The target was a bacterial DUF2147 domain-containing protein, possibly one domain of it: MKRLLAAAAILACTATPALAADPISGRWVTEEGDAVVTIGKCGASYCGKLSKYLETPPNGVNQKDVNNPNPRLRSRKLLGTPLLTNLTVDDDLWRGDIYDPRNGKTYRSVVRRKSASVLEVKGCIGPFCQTQNWRRAR

The starting binder was a nanobody: QLQLVESGGGLVQAGGSMRLSCAASGSFRLYSMGWHRQAPGKQRELVAAIGDDSTFYDDSVKGRFTISRDNTKNTVYLQMNSLKVEDTAVYYCARFHLLSLKLDYWGQGTQVTVSS

In silico complex, binder last:
């Protein structure tokens, strides 16, 4: 038997990359321009942490996560807290959760890279959704 | 900074109705707005939210409470019908930001007390 088809078997070379959503890692300025969220790998998934205030918040930069449903987390600073969690690729999107520290609720989230500089961040509860555009920080 | 003032609370018997108002210091036309409540010893919970073309209601109030807004008066309302003792709480109006990282100040709210 000819080994020529063994060379064709190296079409392993042609292993199609799994279709992946565009990467979402980076530093992102929120739509209101008041904060930076840094998205990166967190174990097996991706998360987004509040990494910087661009405007001083009303309760100061040392404000705590006082409405968290877990009493043991209520004393943590909001700075450094994961706000986007469990982000994993689903087809051409990223799906996960988004935490709202104002009421301690976590909503489902859909994240999509609209361009090199714009990240679309959607949060939903039931039929109620809000979509924001975050811009890549410099 | 948008300032919000809640009013309209008070004492009401179970089965009764009450309307809460939330007056804003400026336009909130571009914002989603929400009503939250906090019962004694409980965490603050979202009760209802209103955006441009959609609303949300917690399952515990669905069919009994109606959120509405009047952008010309910069006012959000919560109509509460068929009130239950379990609805007793301080009610807070706030700008609702699913994705916002700002913490708005919570005002004093308005007390709703439902007697049996």
């Amino acid at each position: 038997m000819k080994r020529l088809l063994a060379a064709a078997a190296i079409l392993a070379c042609t292993a199609t990359p799994a279709l992946a959503a565009d990467p979402i890692s980076g530093r992102w300025v929120t739509e209101e321009g008041d904060a930076v969220v840094t998205i990166g790998k967190c174990g097996a998934s991706y998360c987004g942490k509040l990494s910087k205030y661009l405007e001083t918040p009303p309760n100061g930069v040392n404000q705590k996560d006082v409405n968290n449903p877990n009493p043991r987390l209520r004393s943590r600073k909001l700075l450094g807290t994961p706000l986007l969690t469990n982000l994993t690729v689903d087809d051409d999107l990223w799906r996960g959760d988004i935490y709202d520290p104002r009421n301690g609720k976590t909503y489902r989230s859909v994240v999509r890279r609209k361009s090199a500089s714009v990240l679309e961040v959607k949060g939903c509860i039931g039929p109620f959704c809000q979509t924001q555009n975050w811009r890549r920080a410099r | 900074q948008l300032q919000l003032v809640e009013s309209g609370g008070g004492l009401v018997q179970a089965g009764g109705s009450m309307r809460l108002s939330c007056a804003a210091s400026g336009s909130f036309r571009l914002y989603s707005m929400g009503w939250h409540r906090q019962a004694p010893g409980k965490q603050r919970e979202l009760v209802a939210a209103i955006g441009d073309d959609s609303t949300f209601y917690d399952d515990s109030v669905k069919g009994r409470f109606t959120i509405s807004r009047d952008n010309t008066k910069n006012t959000v309302y919560l109509q509460m019908n068929s009130l239950k003792v379990e609805d007793t709480a301080v009610y807070y109006c706030a700008r609702f930001h699913l994705l916002s990282l700002k913490l708005d100040y919570w005002g004093q709210g308005t007390q709703v007390t439902v007697s049996s």

The site spanned several strands of the target, bearing Leu83, Ile98, Tyr107, Ile125, Phe128, Gln130 and Trp134, and loops bearing the charged Glu32, Glu55 and Arg102. The nanobody met it mainly through CDR3, with CDR2 lying against the target's Phe128. Numbering is sequential along each chain and follows no antibody scheme. Every structure and binding outcome here was computed, not measured. Each design was compared with its parent sequence, the best up to that point.

The first design had isoleucine in place of Phe56, a CDR2 residue that rested against the target's Ile125 and Phe128. Predicted binding was weaker. The complex could not be modelled reliably, but a smaller, branched side chain probably covered this hydrophobic pair less well than a flat ring.

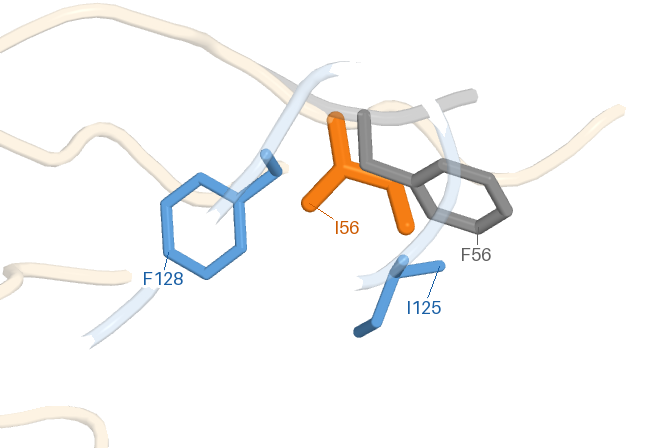
Isoleucine (orange) in place of Phe56 (gray), with the target's Ile125 and Phe128 in blue. Throughout, dashed lines are the polar contacts of just the one model drawn; the text counts only contacts that most of the models share.

Next came tyrosine in place of Leu103, which in CDR3 touched the target's Gln63, Leu78, Pro101 and Arg102. This made predicted binding much weaker. No dependable pose emerged, and the longer, more polar side chain may not have fitted among those neighbours.

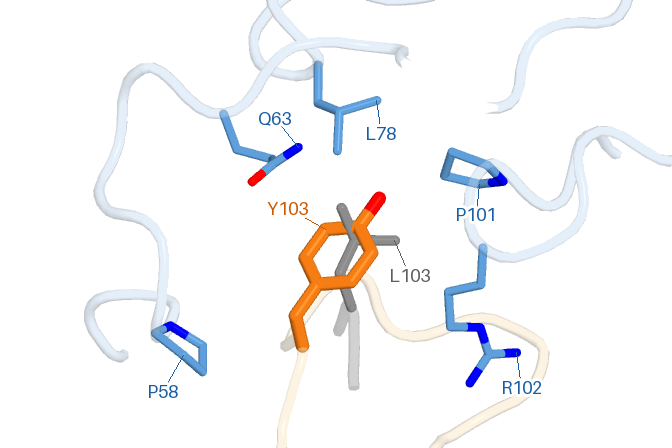
Tyrosine in place of Leu103, with the target's Pro58, Gln63, Leu78, Pro101 and Arg102.

Another design put isoleucine in place of both Leu98 and Leu99. The former lay against the target's Tyr107, Gly123 and Gln130, its backbone hydrogen-bonded to that glutamine, and the latter touched the target's Ile98. Predicted binding was essentially unchanged, and the parent sequence stayed. Position 98 kept its contacts, while the new Ile99 also reached the target's Val121, Gln132 and Trp134. Both positions apparently tolerated another aliphatic shape, though the added contacts brought no net benefit.

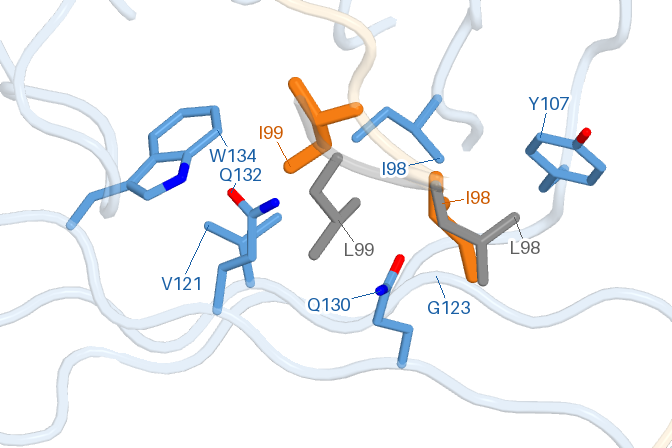
Isoleucines in place of Leu98 and Leu99, with the target's Ile98, Tyr107, Gln130 and Trp134.

Asparagine was then tried in place of both Ala49 and Lys102. The alanine touched the target's Phe128, and the lysine formed salt bridges with its Glu32 and Glu55 while lying against Asp34. The pair weakened predicted binding and left the pose uncertain. Either the lost positive charge or a polar amide beside the aromatic ring could have been responsible.

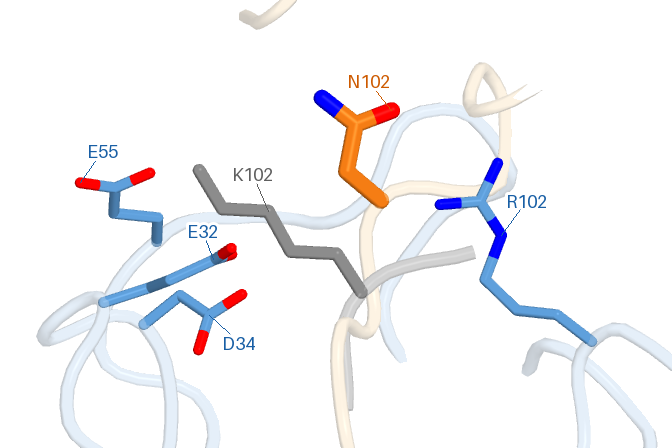
Asparagine in place of Lys102, with the target's Glu32, Asp34, Glu55 and Arg102.

The following design carried phenylalanine in place of Leu99, whose partner was the target's Ile98. Predicted binding was stronger, and this became the parent sequence. The ring lay against the target's Leu83, Ile98, Pro101 and Trp134, and the backbone hydrogen-bonded to its Gln132. Next door, the binder's Ser100 gained a backbone hydrogen bond to the target's Arg102, while the binder's Arg95 lost one. The broad ring probably filled this hydrophobic patch better than leucine or isoleucine had.

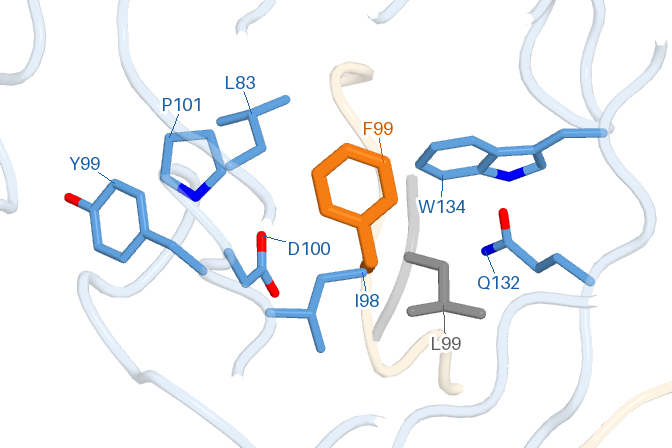
Phenylalanine in place of Leu99, with the target's Leu83, Ile98, Pro101, Gln132 and Trp134.

Aspartate in place of Ser32, in CDR1, was paired with threonine in place of Ser54, in CDR2. The first serine hydrogen-bonded to the target's Gln130, and the second touched its Phe128. Together the mutations gave stronger predicted binding, and both were carried forward. Asp32 kept the hydrogen bond and also met the target's Phe128, which Thr54 only grazed. A carboxylate may have been a better partner for the glutamine amide, but neither mutation was tested alone.

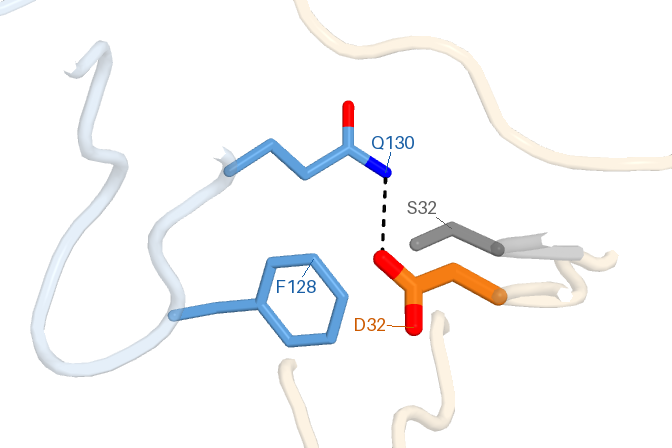
Aspartate in place of Ser32, with the target's Phe128 and Gln130.

Proline was introduced in place of Phe96, which leaned on the target's Phe128 and made a backbone hydrogen bond to its Gln130. Predicted binding became much weaker. Proline preserved both interactions, but the binder's Asp32 lost its hydrogen bond to the target's Gln130, and Leu98 and Phe99 of the binder parted from the target's Ile125 and Gly123, respectively. Besides removing an aromatic ring, the mutation probably constrained the backbone in a way that displaced other residues.

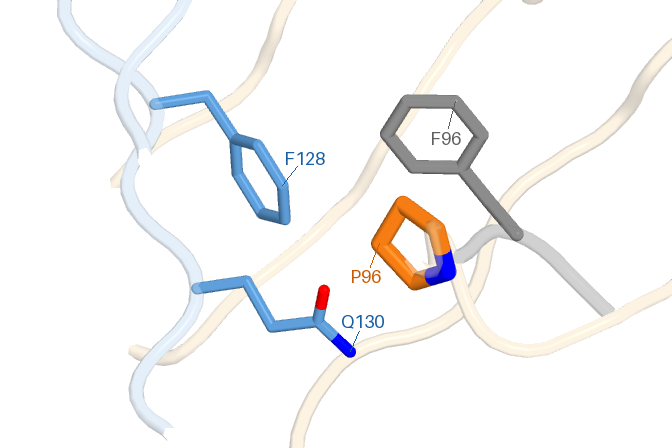
Proline in place of Phe96, with the target's Phe128 and Gln130.

In CDR2, a design had lysine in place of Gly51, which scarcely reached the target's Phe128. The result was weaker predicted binding. The lysine lay along that ring and hydrogen-bonded to the backbone of the target's Cys129, while the binder's Leu98 lost touch with the target's Ile125. The contacts, mostly gains, did not readily explain the outcome.

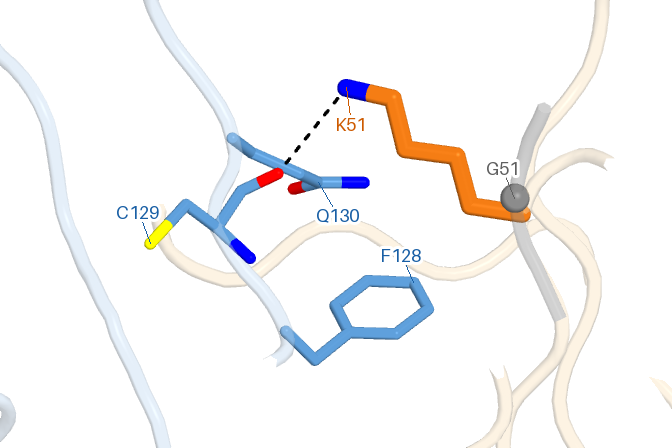
Lysine in place of Gly51, with the target's Phe128, Cys129 and Gln130.

Tyrosine in place of Leu103 returned in the current parent sequence, where the leucine rested on the target's Pro58. Predicted binding was again much weaker, with no trustworthy model of the complex. The same result in two backgrounds suggested that tyrosine's size or polarity was ill suited to this position.

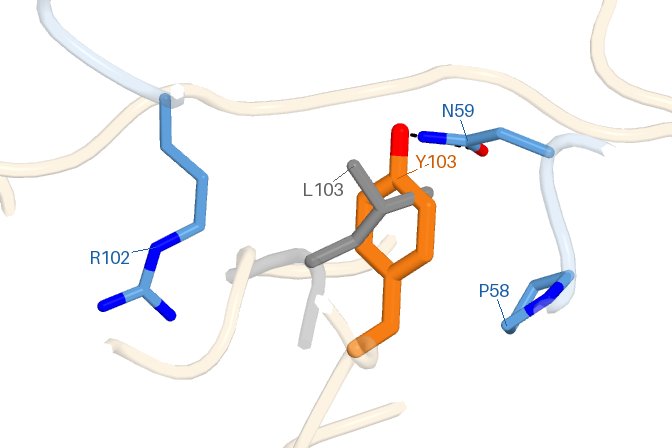
Tyrosine in place of Leu103, with the target's Pro58, Asn59 and Arg102.

Threonine in place of Asp32 was combined with isoleucine in place of Asp104. Asp32 contacted the target's Phe128 and Gln130, and Asp104 formed a salt bridge with its Arg102. Much weaker predicted binding followed, and the binder could not be placed with confidence. Isoleucine cannot form a salt bridge, which offered a plausible cause, though the mutation at position 32 may also have contributed.

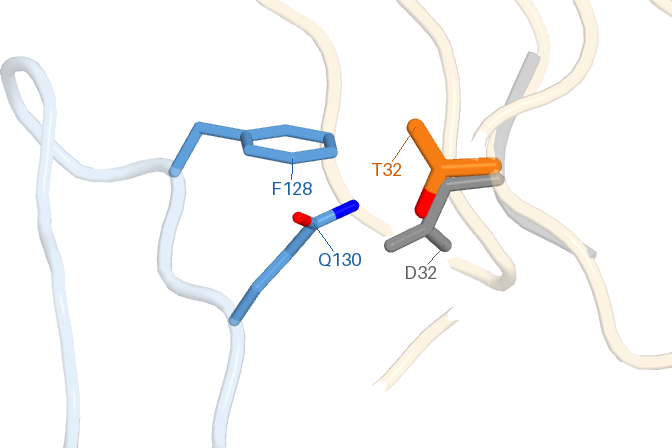
Threonine in place of Asp32, laid onto the parent's pose, with the target's Phe128 and Gln130.

The next mutation was arginine in place of His97, whose backbone hydrogen-bonded to the target's Arg102. It made predicted binding stronger and joined the parent sequence. Arg97 retained the backbone bond and added a salt bridge to the target's Glu32. It also came near the like charge of the target's Arg102, but the attraction to the glutamate seemingly outweighed any repulsion.

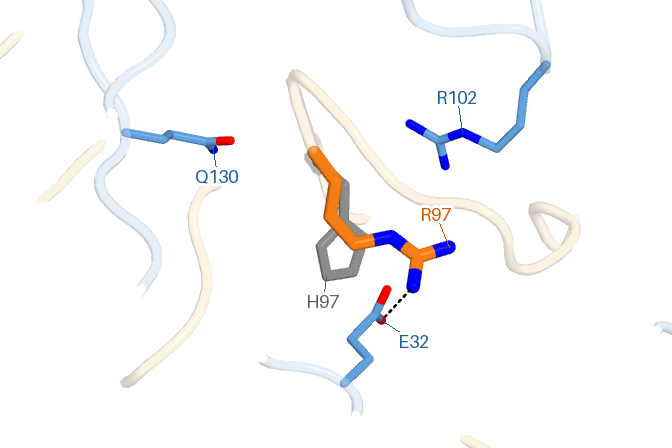
Arginine in place of His97, with the target's Glu32, Arg102 and Gln130.

Glutamate in place of Asp104 lengthened the side chain that paired with the target's Arg102. Predicted binding stayed about level, and the aspartate was retained. The glutamate kept the salt bridge and also lay against the arginine, suggesting that an acid of either length could serve.

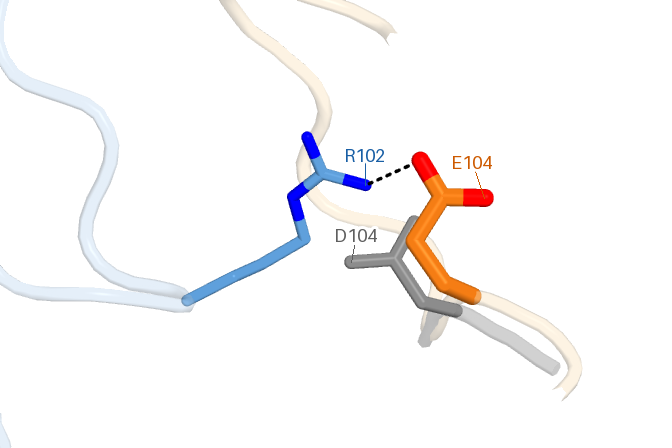
Glutamate in place of Asp104, with the target's Arg102.

Leucine in place of Thr55 came with lysine in place of Phe99. The threonine only brushed the target's Pro127 and Phe128, whereas the phenylalanine now sat against its Leu83, Ile98, Tyr99, Asp100 and Trp134. For this design predicted binding was much weaker, and the pose was unresolved. Exchanging a ring for a charge in a largely hydrophobic patch seemed the likelier cause, although the two mutations were not separated.

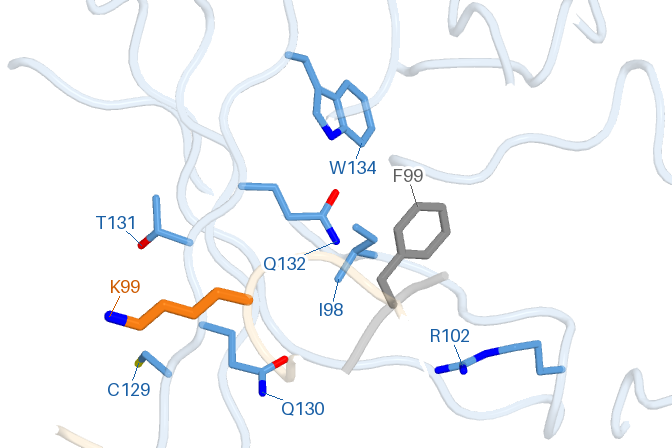
Lysine in place of Phe99, laid onto the parent's pose, with the target's Ile98, Gln132 and Trp134.

Histidine was tried in place of Asp32, which touched the target's Phe128 and Gln130 and hydrogen-bonded to the latter. Predicted binding came out much weaker. Histidine maintained the interactions with the glutamine but no longer met the phenylalanine. Since the original serine had also lacked that contact, the ring's bulk may have mattered, along with the loss of negative charge.

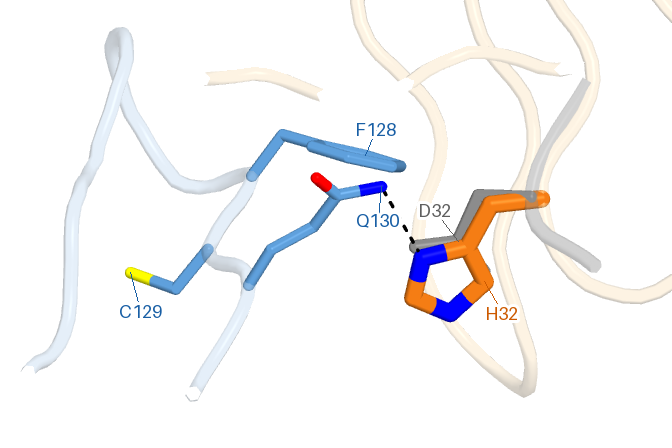
Histidine in place of Asp32, with the target's Phe128, Cys129 and Gln130.

A further design had tyrosine in place of Ser100, which hydrogen-bonded to the target's Glu32 and, through its backbone, to the target's Arg102. This left predicted binding much weaker. The ring lay against both residues and the backbone bond survived, but the bond to the glutamate disappeared. The binder's Leu101 and Lys102 also lost their packing against the target's Leu50 and Glu32, respectively, as though the ring had crowded the loop.

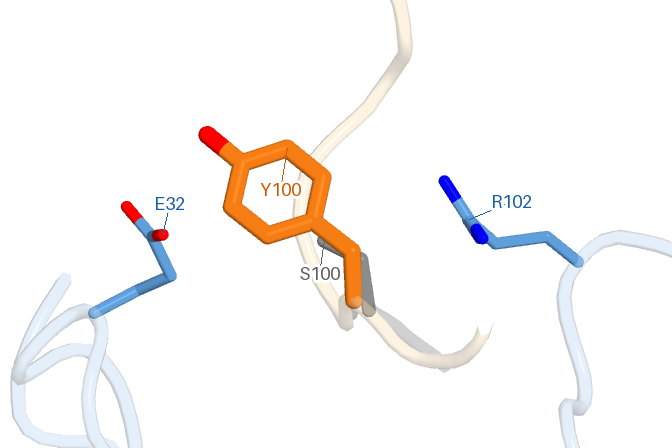
Tyrosine in place of Ser100, with the target's Glu32 and Arg102.

The best design overall carried aspartate in place of Ser32, threonine in place of Ser54, arginine in place of His97 and phenylalanine in place of Leu99. Its predicted binding was much stronger than that of the starting nanobody, and its interface was modelled with confidence.

Its sequence was: QLQLVESGGGLVQAGGSMRLSCAASGSFRLYDMGWHRQAPGKQRELVAAIGDDTTFYDDSVKGRFTISRDNTKNTVYLQMNSLKVEDTAVYYCARFRLFSLKLDYWGQGTQVTVSS

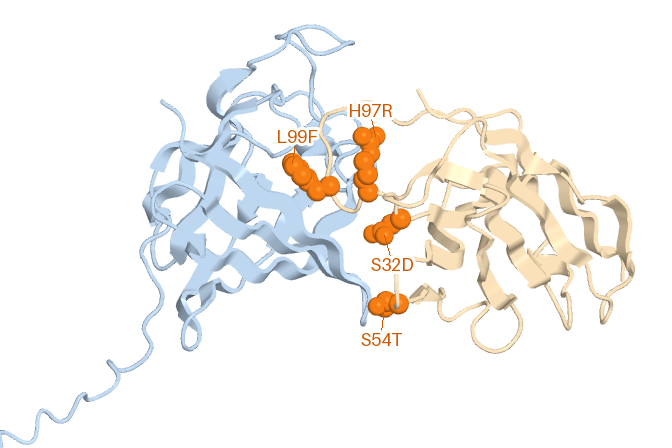
The whole final complex, with the target pale blue, the binder pale orange and the mutated side chains as orange spheres.

The predictions favored a binder whose CDR3 matched both the hydrophobic and the charged parts of the site. Against the strands, this meant phenylalanine at binder position 99, an aliphatic residue at 98, and Phe96 joining Phe56 of CDR2 on the target's Phe128. Toward the loops, it meant arginine at binder position 97 and a small hydrogen-bonding serine at 100 for the target's Glu32, with leucine kept at 103. Lysine at 102 for the target's Glu55, either acid at 104 for its Arg102, and aspartate at 32, alongside threonine at 54, were also favored, though much of that evidence came from paired mutations.

The predictions disfavored isoleucine at binder position 56, proline at 96, histidine at 32, lysine at 51, tyrosine at 100 or 103, and probably a charge at 99. Extra contacts alone did not ensure stronger predicted binding. Larger side chains appeared to help where they set a ring against a hydrophobic patch or a charge against its opposite.